# Tuning a minibinder against TonB

The target is the energy transducer TonB from Xanthomonadales, possibly a single domain of it: MPDNPPPEPPPEVADVITDNPEGIAIAPPAPPAPDRGDGPREVAPSVDMSMMRARPPRYPPAMLRRGVQGEVMLRILVSADGRPEKIEVEKSSGHREFDRSAMQAARNWRFNAGVRDGASFAGWALVPVRFTLAD

The starting binder has 93 residues: NEYYDEENVVLEIPIKHPNGTETVFELQRDGDGFLFFIFDFNKKGEAVFSVMFTDFEDFKKYAKKKAGKKSIFKYTPEQAEEVIKRFEKAMKQ

Predicted starting complex, target first:
Amino acid sequence: MPDNPPPEPPPEVADVITDNPEGIAIAPPAPPAPDRGDGPREVAPSVDMSMMRARPPRYPPAMLRRGVQGEVMLRILVSADGRPEKIEVEKSSGHREFDRSAMQAARNWRFNAGVRDGASFAGWALVPVRFTLAD
Amino acid sequence: NEYYDEENVVLEIPIKHPNGTETVFELQRDGDGFLFFIFDFNKKGEAVFSVMFTDFEDFKKYAKKKAGKKSIFKYTPEQAEEVIKRFEKAMKQ
């Protein structure tokens, strides 16, 4: 039985940026597609980091006032044309406020569709979102 | 500073389950359209799962599929149908 390719490693946690200067979070870069030598025959769906940074999740005001931090792992079904078709929380922060904020932001992000043998395909991308308070 | 939180909530339907867990369905206005949320809470009141849809048909299909089965949500098919009808009414005014 041939070796299955390993699952893609978890992407780095994305930080949330707020309008409040004390609650700044920045999304980390998405991991690169696997390299198979002469170039990828299949490229997994991914988030466009420039758009994610331009439209970060908002820090929920109640959580900011309480000094609460959190982390959400989103699971996003990216269509063949690069649109988010379904946004799920793969791993909840424990707080609806963070989960909601992350999901709301993600609908405004751009995604690179998966590509297999030169053709786009719909697939899942994992996007970590971290809400951290700055200094 | 604009937030996408509670200021845009059109309808929120909490369903408390006999075992102490809770599912909350939430309809938000988003420009000329709507966002559809499902939140699930454990007995301690902590969120354990959430999902958002931008398409009402996708939301309906998901909510019906997850009702009353081995899913993580504890709401019944009858509750799902009631939520769907209430969302549809609220969307049409």

The site combines a strand, a loop and a helix of TonB. The binder's fourth strand pairs with the backbone of TonB I87 and V89, and a binder loop meets TonB S92, G94 and H95. Along the helix, binder acids pair with R96, R100 and R107, while nonpolar side chains cover M103.

All structures and outcomes here are computed, not measured. Each variant is built on the best design so far, called the reference, and compared with it.

## 1. Y3→H and M52→Q

Binder Y3, in a loop, grazes TonB R58. M52, on the fourth strand, pairs with the target's I87 backbone and rests against M103 and R107. For this variant, predicted affinity falls, and neither mutation is kept. No reliable pose emerges, but polar glutamine may be a poor partner for M103.

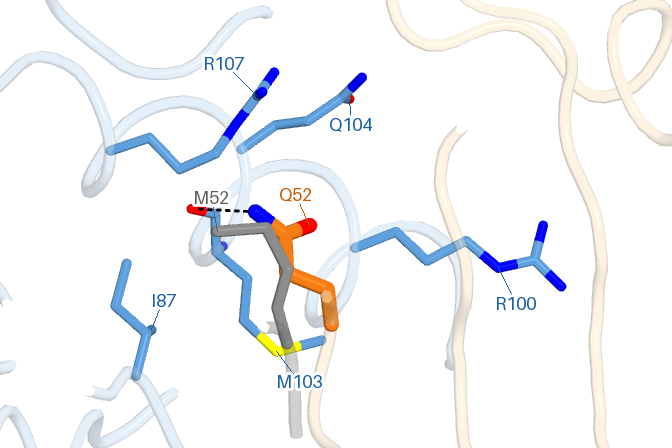
M52→Q near TonB I87, M103 and R107, with the old side chain gray, the new one orange and target residues blue. Each close-up shows one of several predicted models, with close polar atoms joined by dashes; a bond that most other predictions lack is treated as absent in the text.

## 2. Y4→D and A47→S

Both positions lie in binder loops. Y4 leans on TonB R58, while A47 makes backbone hydrogen bonds to TonB S92 and G94. Think of this pair as a predicted upgrade to binding; the variant becomes the reference. D4 has no lasting contact, whereas S47 adds hydrogen bonds to TonB S92 and D99, and binder S50 releases D99. A small hydroxyl plausibly suits this polar corner, although either mutation could be responsible.

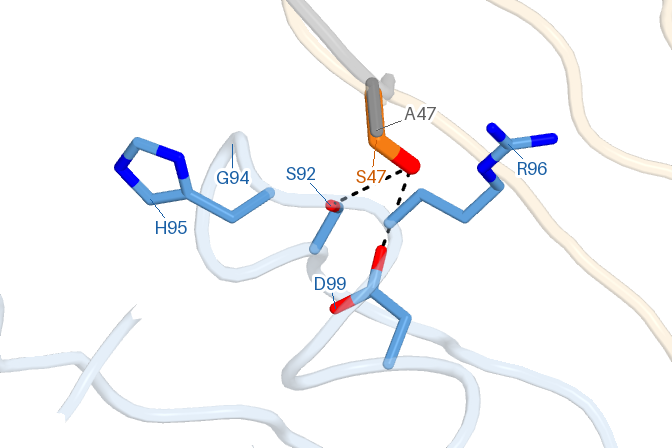
A47→S beside TonB S92, G94 and D99.

## 3. F49→Y and S50→I

On the fourth strand, F49 lies against TonB E88, and S50 pairs with the target's V89 backbone and touches M103. The model suggests that these mutations leave affinity far lower, so the reference stands. The binder cannot be placed with confidence. Branched isoleucine may crowd the paired strands, though tyrosine could also contribute.

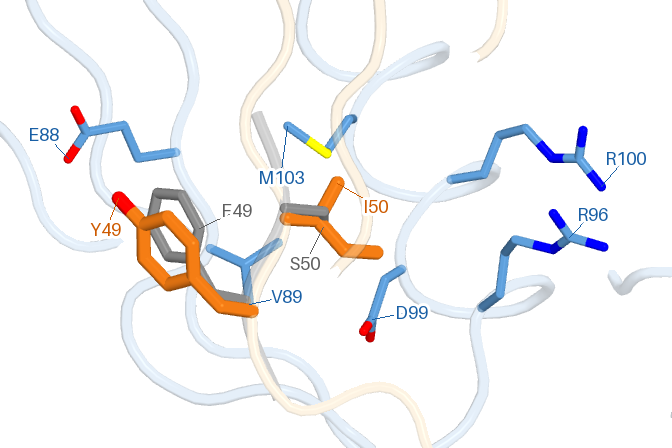
F49→Y and S50→I near TonB E88, V89 and M103.

## 4. Q28→K and F41→G

Q28, on the second strand, hydrogen-bonds to TonB Q104; F41, on the third, covers TonB R96. Following these mutations, the binder is predicted to bind about as strongly as before, and neither is retained. K28 preserves the hydrogen bond. R96 loses both the ring and its salt bridge to binder E26, but gains elsewhere, including binder L35 meeting Q104, may compensate.

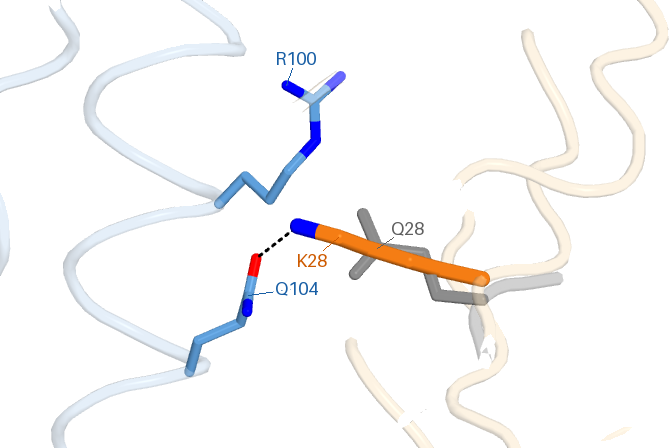
Q28→K beside TonB R100 and Q104.

## 5. D30→Y and F53→K

Second-strand D30 forms a salt bridge with TonB R107, and fourth-strand F53 brushes TonB K86. In comparison to the reference, this variant shows a loss of predicted affinity and is set aside. Its pose is uncertain. Removing an acid and adding a lysine probably suits these positively charged neighbors poorly.

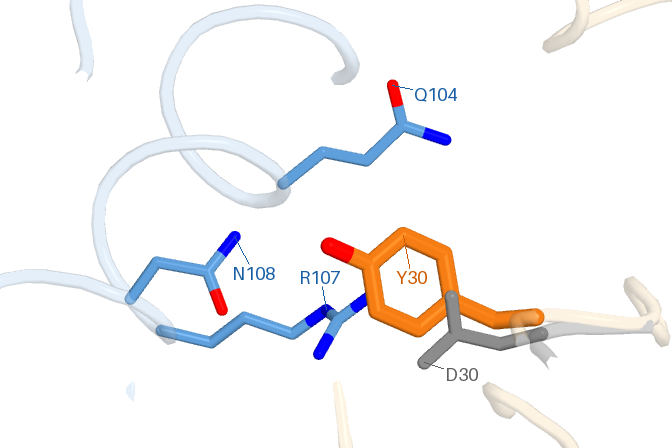
D30→Y, laid onto the reference pose, near TonB Q104, R107 and N108.

## 6. E2→R and S50→D

Loop residue E2 forms a salt bridge with TonB R65, while S50 contacts TonB V89 and M103. For this variant, modelled affinity falls, and the reference is unchanged. R2 loses the bridge. D50 keeps the backbone pairing but sits close to TonB D99, so repulsion between the acids may add to the cost.

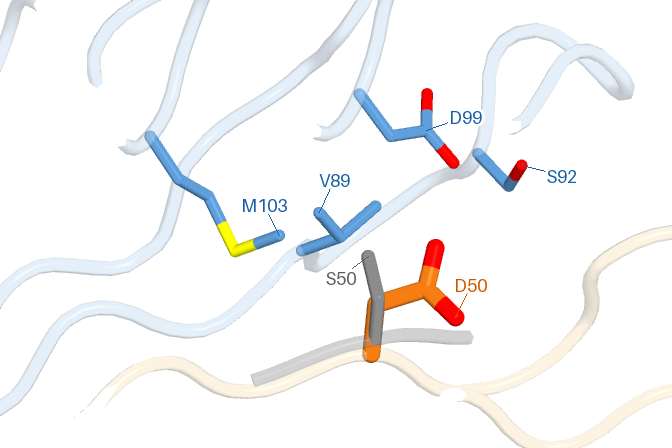
S50→D near TonB V89, D99 and M103.

## 7. S50→A and T54→S

S50 holds a hydroxyl near TonB M103, and loop residue T54 skims TonB R107. Think of these mutations as a large upgrade to predicted binding; both enter the reference. The binder shifts, and A50 nestles against TonB V89 as well as M103, with backbone pairing intact. S54 remains peripheral. A small nonpolar side chain at position 50 is the likelier explanation, though it is not tested alone.

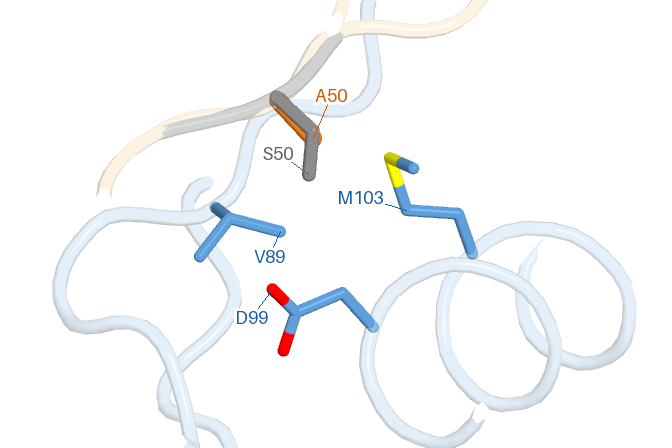
S50→A near TonB V89, D99 and M103.

## 8. V51→G and F53→L

On the fourth strand, V51 rests on TonB E88, while F53 now has no persistent contact. The model suggests that this pair leaves affinity much lower, and both are dropped. The pose moves, with G51 only grazing TonB I87 and M103. Glycine removes side-chain packing and may loosen a strand that valine helps keep extended.

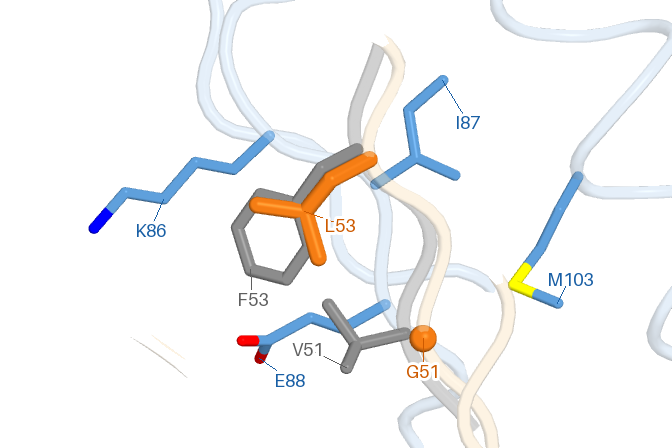
V51→G and F53→L near TonB K86, I87 and E88.

## 9. Q28→N and V51→G

In the reference, Q28 hydrogen-bonds to TonB Q104 and V51 touches TonB E88. Following these mutations, the binder is expected to bind more weakly, so neither is kept. In a shifted pose, the shorter N28 loses its hydrogen bond and G51 makes only glancing contacts. Either loss could outweigh new packing between binder M52 and TonB I87.

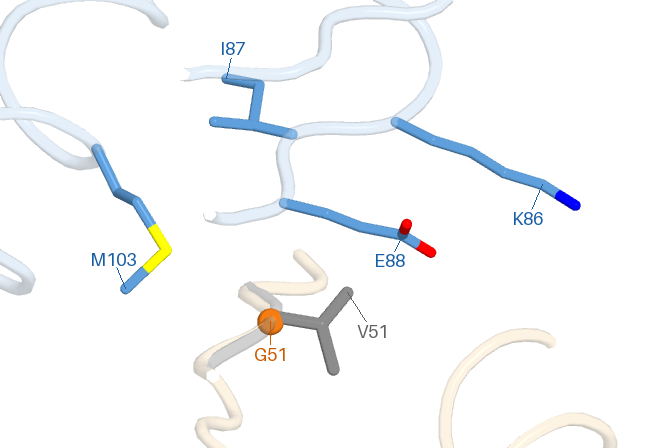
V51→G near TonB I87, E88 and M103.

## 10. Y3→S, Q28→N and V51→G

Y3, Q28 and V51 meet TonB R58, Q104 and E88 respectively, the first only faintly. In comparison to the reference, the triple variant shows a loss of computed affinity and is discarded. S3 makes no stable contact, N28 and G51 again touch lightly, and binder F39 leaves TonB R100 as the pose shifts. The two mutations shared with variant 9 probably explain the similar result.

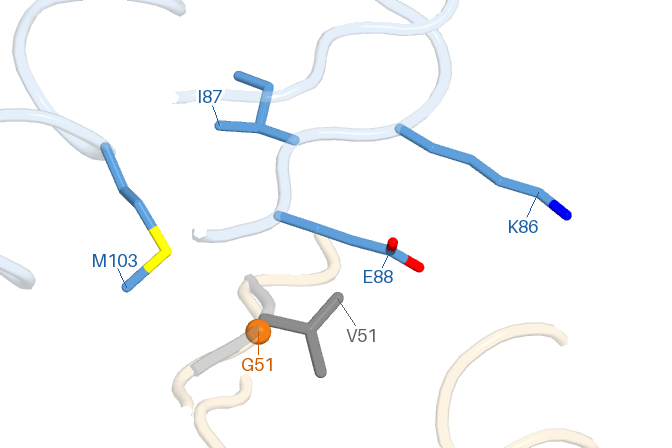
V51→G beside TonB K86, I87, E88 and M103.

## 11. I15→V, Q28→N and D40→L

I15, on the first strand, and D40, on the third, have no regular target partner; Q28 bonds to TonB Q104. For this variant, predicted affinity rises, and all three mutations join the reference. The pose shifts, V15 and L40 stay off the interface, and N28 merely brushes TonB R100 and Q104. These contacts do not explain the gain. The tolerance of N28 here does point toward glycine as the liability in variants 9 and 10.

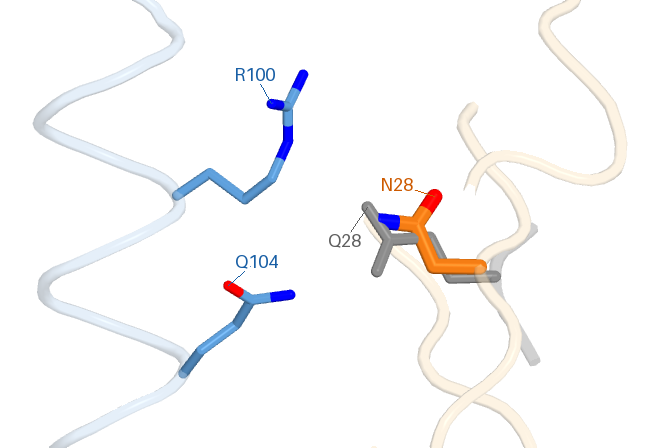
Q28→N beside TonB R100 and Q104.

## 12. D5→Y and V51→G

Loop residue D5 forms a salt bridge with TonB R100, and V51 still lies against TonB E88. Think of this pair as a large downgrade to predicted binding; the reference stays. Y5 touches R100 but cannot pair with its charge, and G51 loses E88. Both may matter, and every variant carrying G51 has fared worse.

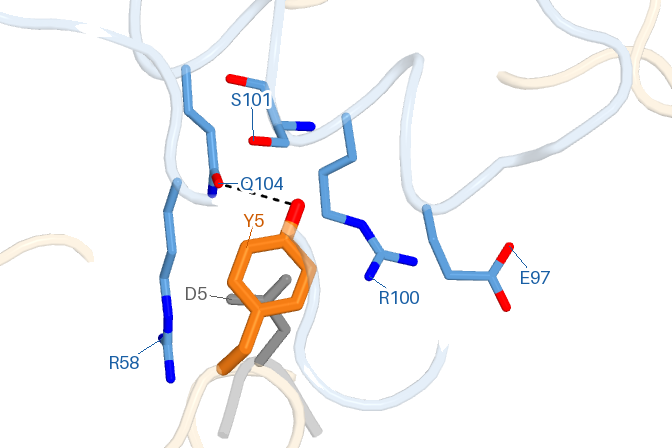
D5→Y near TonB R58, R100 and Q104, with the old binder laid onto the new pose.

## 13. L35→Q and F37→L

These third-strand residues face the TonB helix, L35 against Q104 and R107, and F37 across R100, M103 and Q104. The model suggests that the mutations leave affinity lower, and they are not kept. Q35 gains a hydrogen bond to Q104, but L37 scarcely reaches R100 and M103. The new bond probably cannot replace the broad coverage of an aromatic ring.

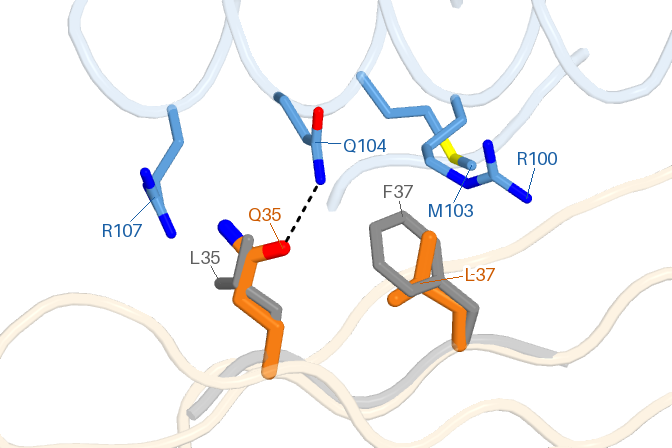
L35→Q and F37→L facing TonB R100, M103, Q104 and R107.

## 14. S47→Y and F49→I

S47 hydrogen-bonds to TonB S92, G94 and D99, while F49 covers TonB E88. Following these mutations, the binder is predicted to bind far more weakly, so the reference holds. No dependable pose results. Tyrosine may be too large for a corner that accepts alanine or serine, though losing the F49 ring could also count.

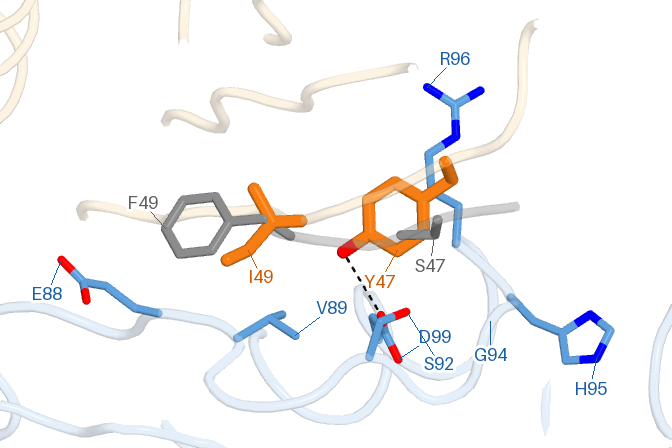
S47→Y and F49→I near TonB E88, S92, G94 and D99.

## 15. Y3→D and A50→S

Y3 grazes TonB R58, and A50 fits against TonB V89 and M103. In comparison to the reference, this variant shows a loss of predicted affinity and is set aside. D3 makes no lasting contact. S50 keeps its backbone bond but loses packing against V89, and binder S47 sits less snugly on the target loop. This supports the inferred preference for alanine, again without isolating it.

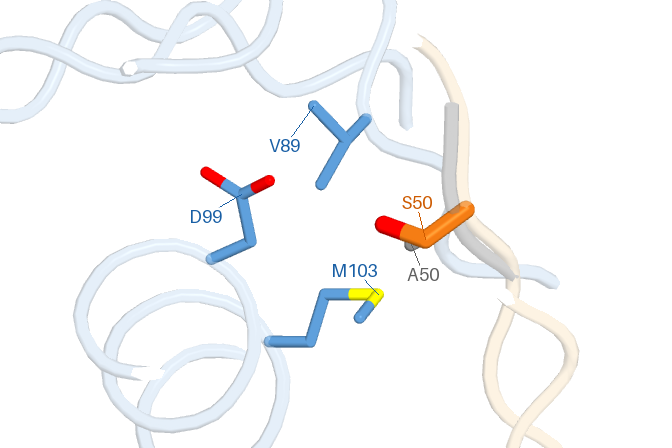
A50→S near TonB V89, D99 and M103.

## 16. Y3→A, A50→M and S54→G

Y3 and S54 lightly touch TonB R58 and R107 respectively, whereas A50 sits closely against TonB V89 and M103. For this variant, predicted affinity falls sharply, and none of the mutations is retained. The binder's placement is unresolved. As with isoleucine, excess bulk at position 50 is a plausible cause.

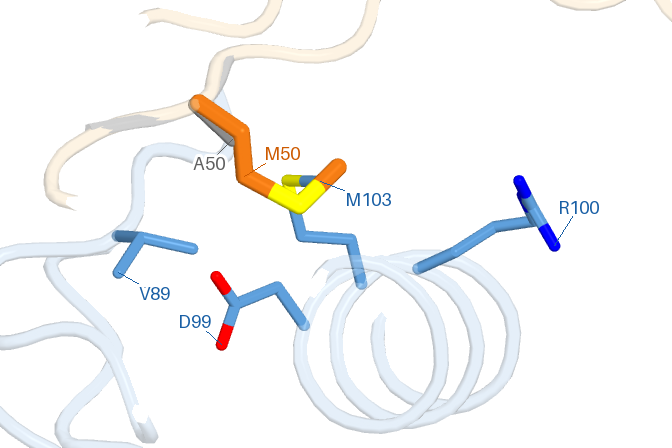
A50→M, laid onto the reference pose, near TonB V89, D99 and M103.

## What the predictions favor

The best design is variant 11, with far higher predicted affinity than the start. It carries Y4→D, I15→V, Q28→N, D40→L, A47→S, S50→A and T54→S.

Its sequence is: NEYDDEENVVLEIPVKHPNGTETVFELNRDGDGFLFFIFLFNKKGESVFAVMFSDFEDFKKYAKKKAGKKSIFKYTPEQAEEVIKRFEKAMKQ

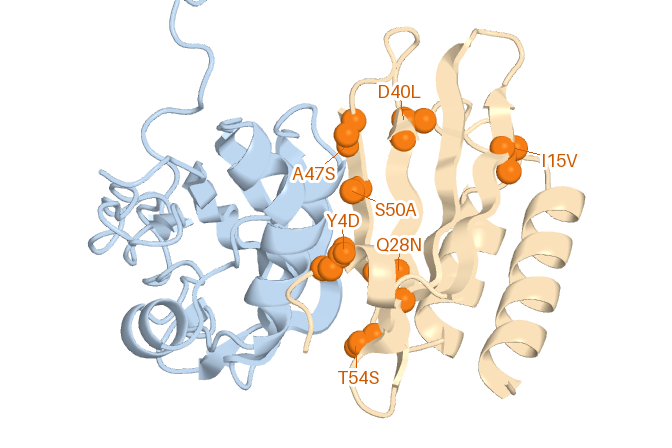
The final complex, with TonB pale blue, the binder pale orange and side chains that differ from the start as orange spheres.

The predictions favor a binder strand paired with TonB I87 and V89. Because mutations come in groups, individual preferences are inferences: small, nonpolar alanine at position 50, strand-forming valine at 51 and hydrophobic methionine at 52, with F49 covering TonB E88. Position 47 appears to suit a small hydrogen-bonding residue such as serine.

Against the TonB helix, the favored design places L35, F37 and F39 in a nonpolar patch, bordered by D5, E12, E26 and D30, which pair with the target's R96, R100 and R107. The results argue against bulk at binder positions 47 and 50, an acid at 50, glycine at 51, a smaller side chain at 37, and removing the acids at 5 and 30.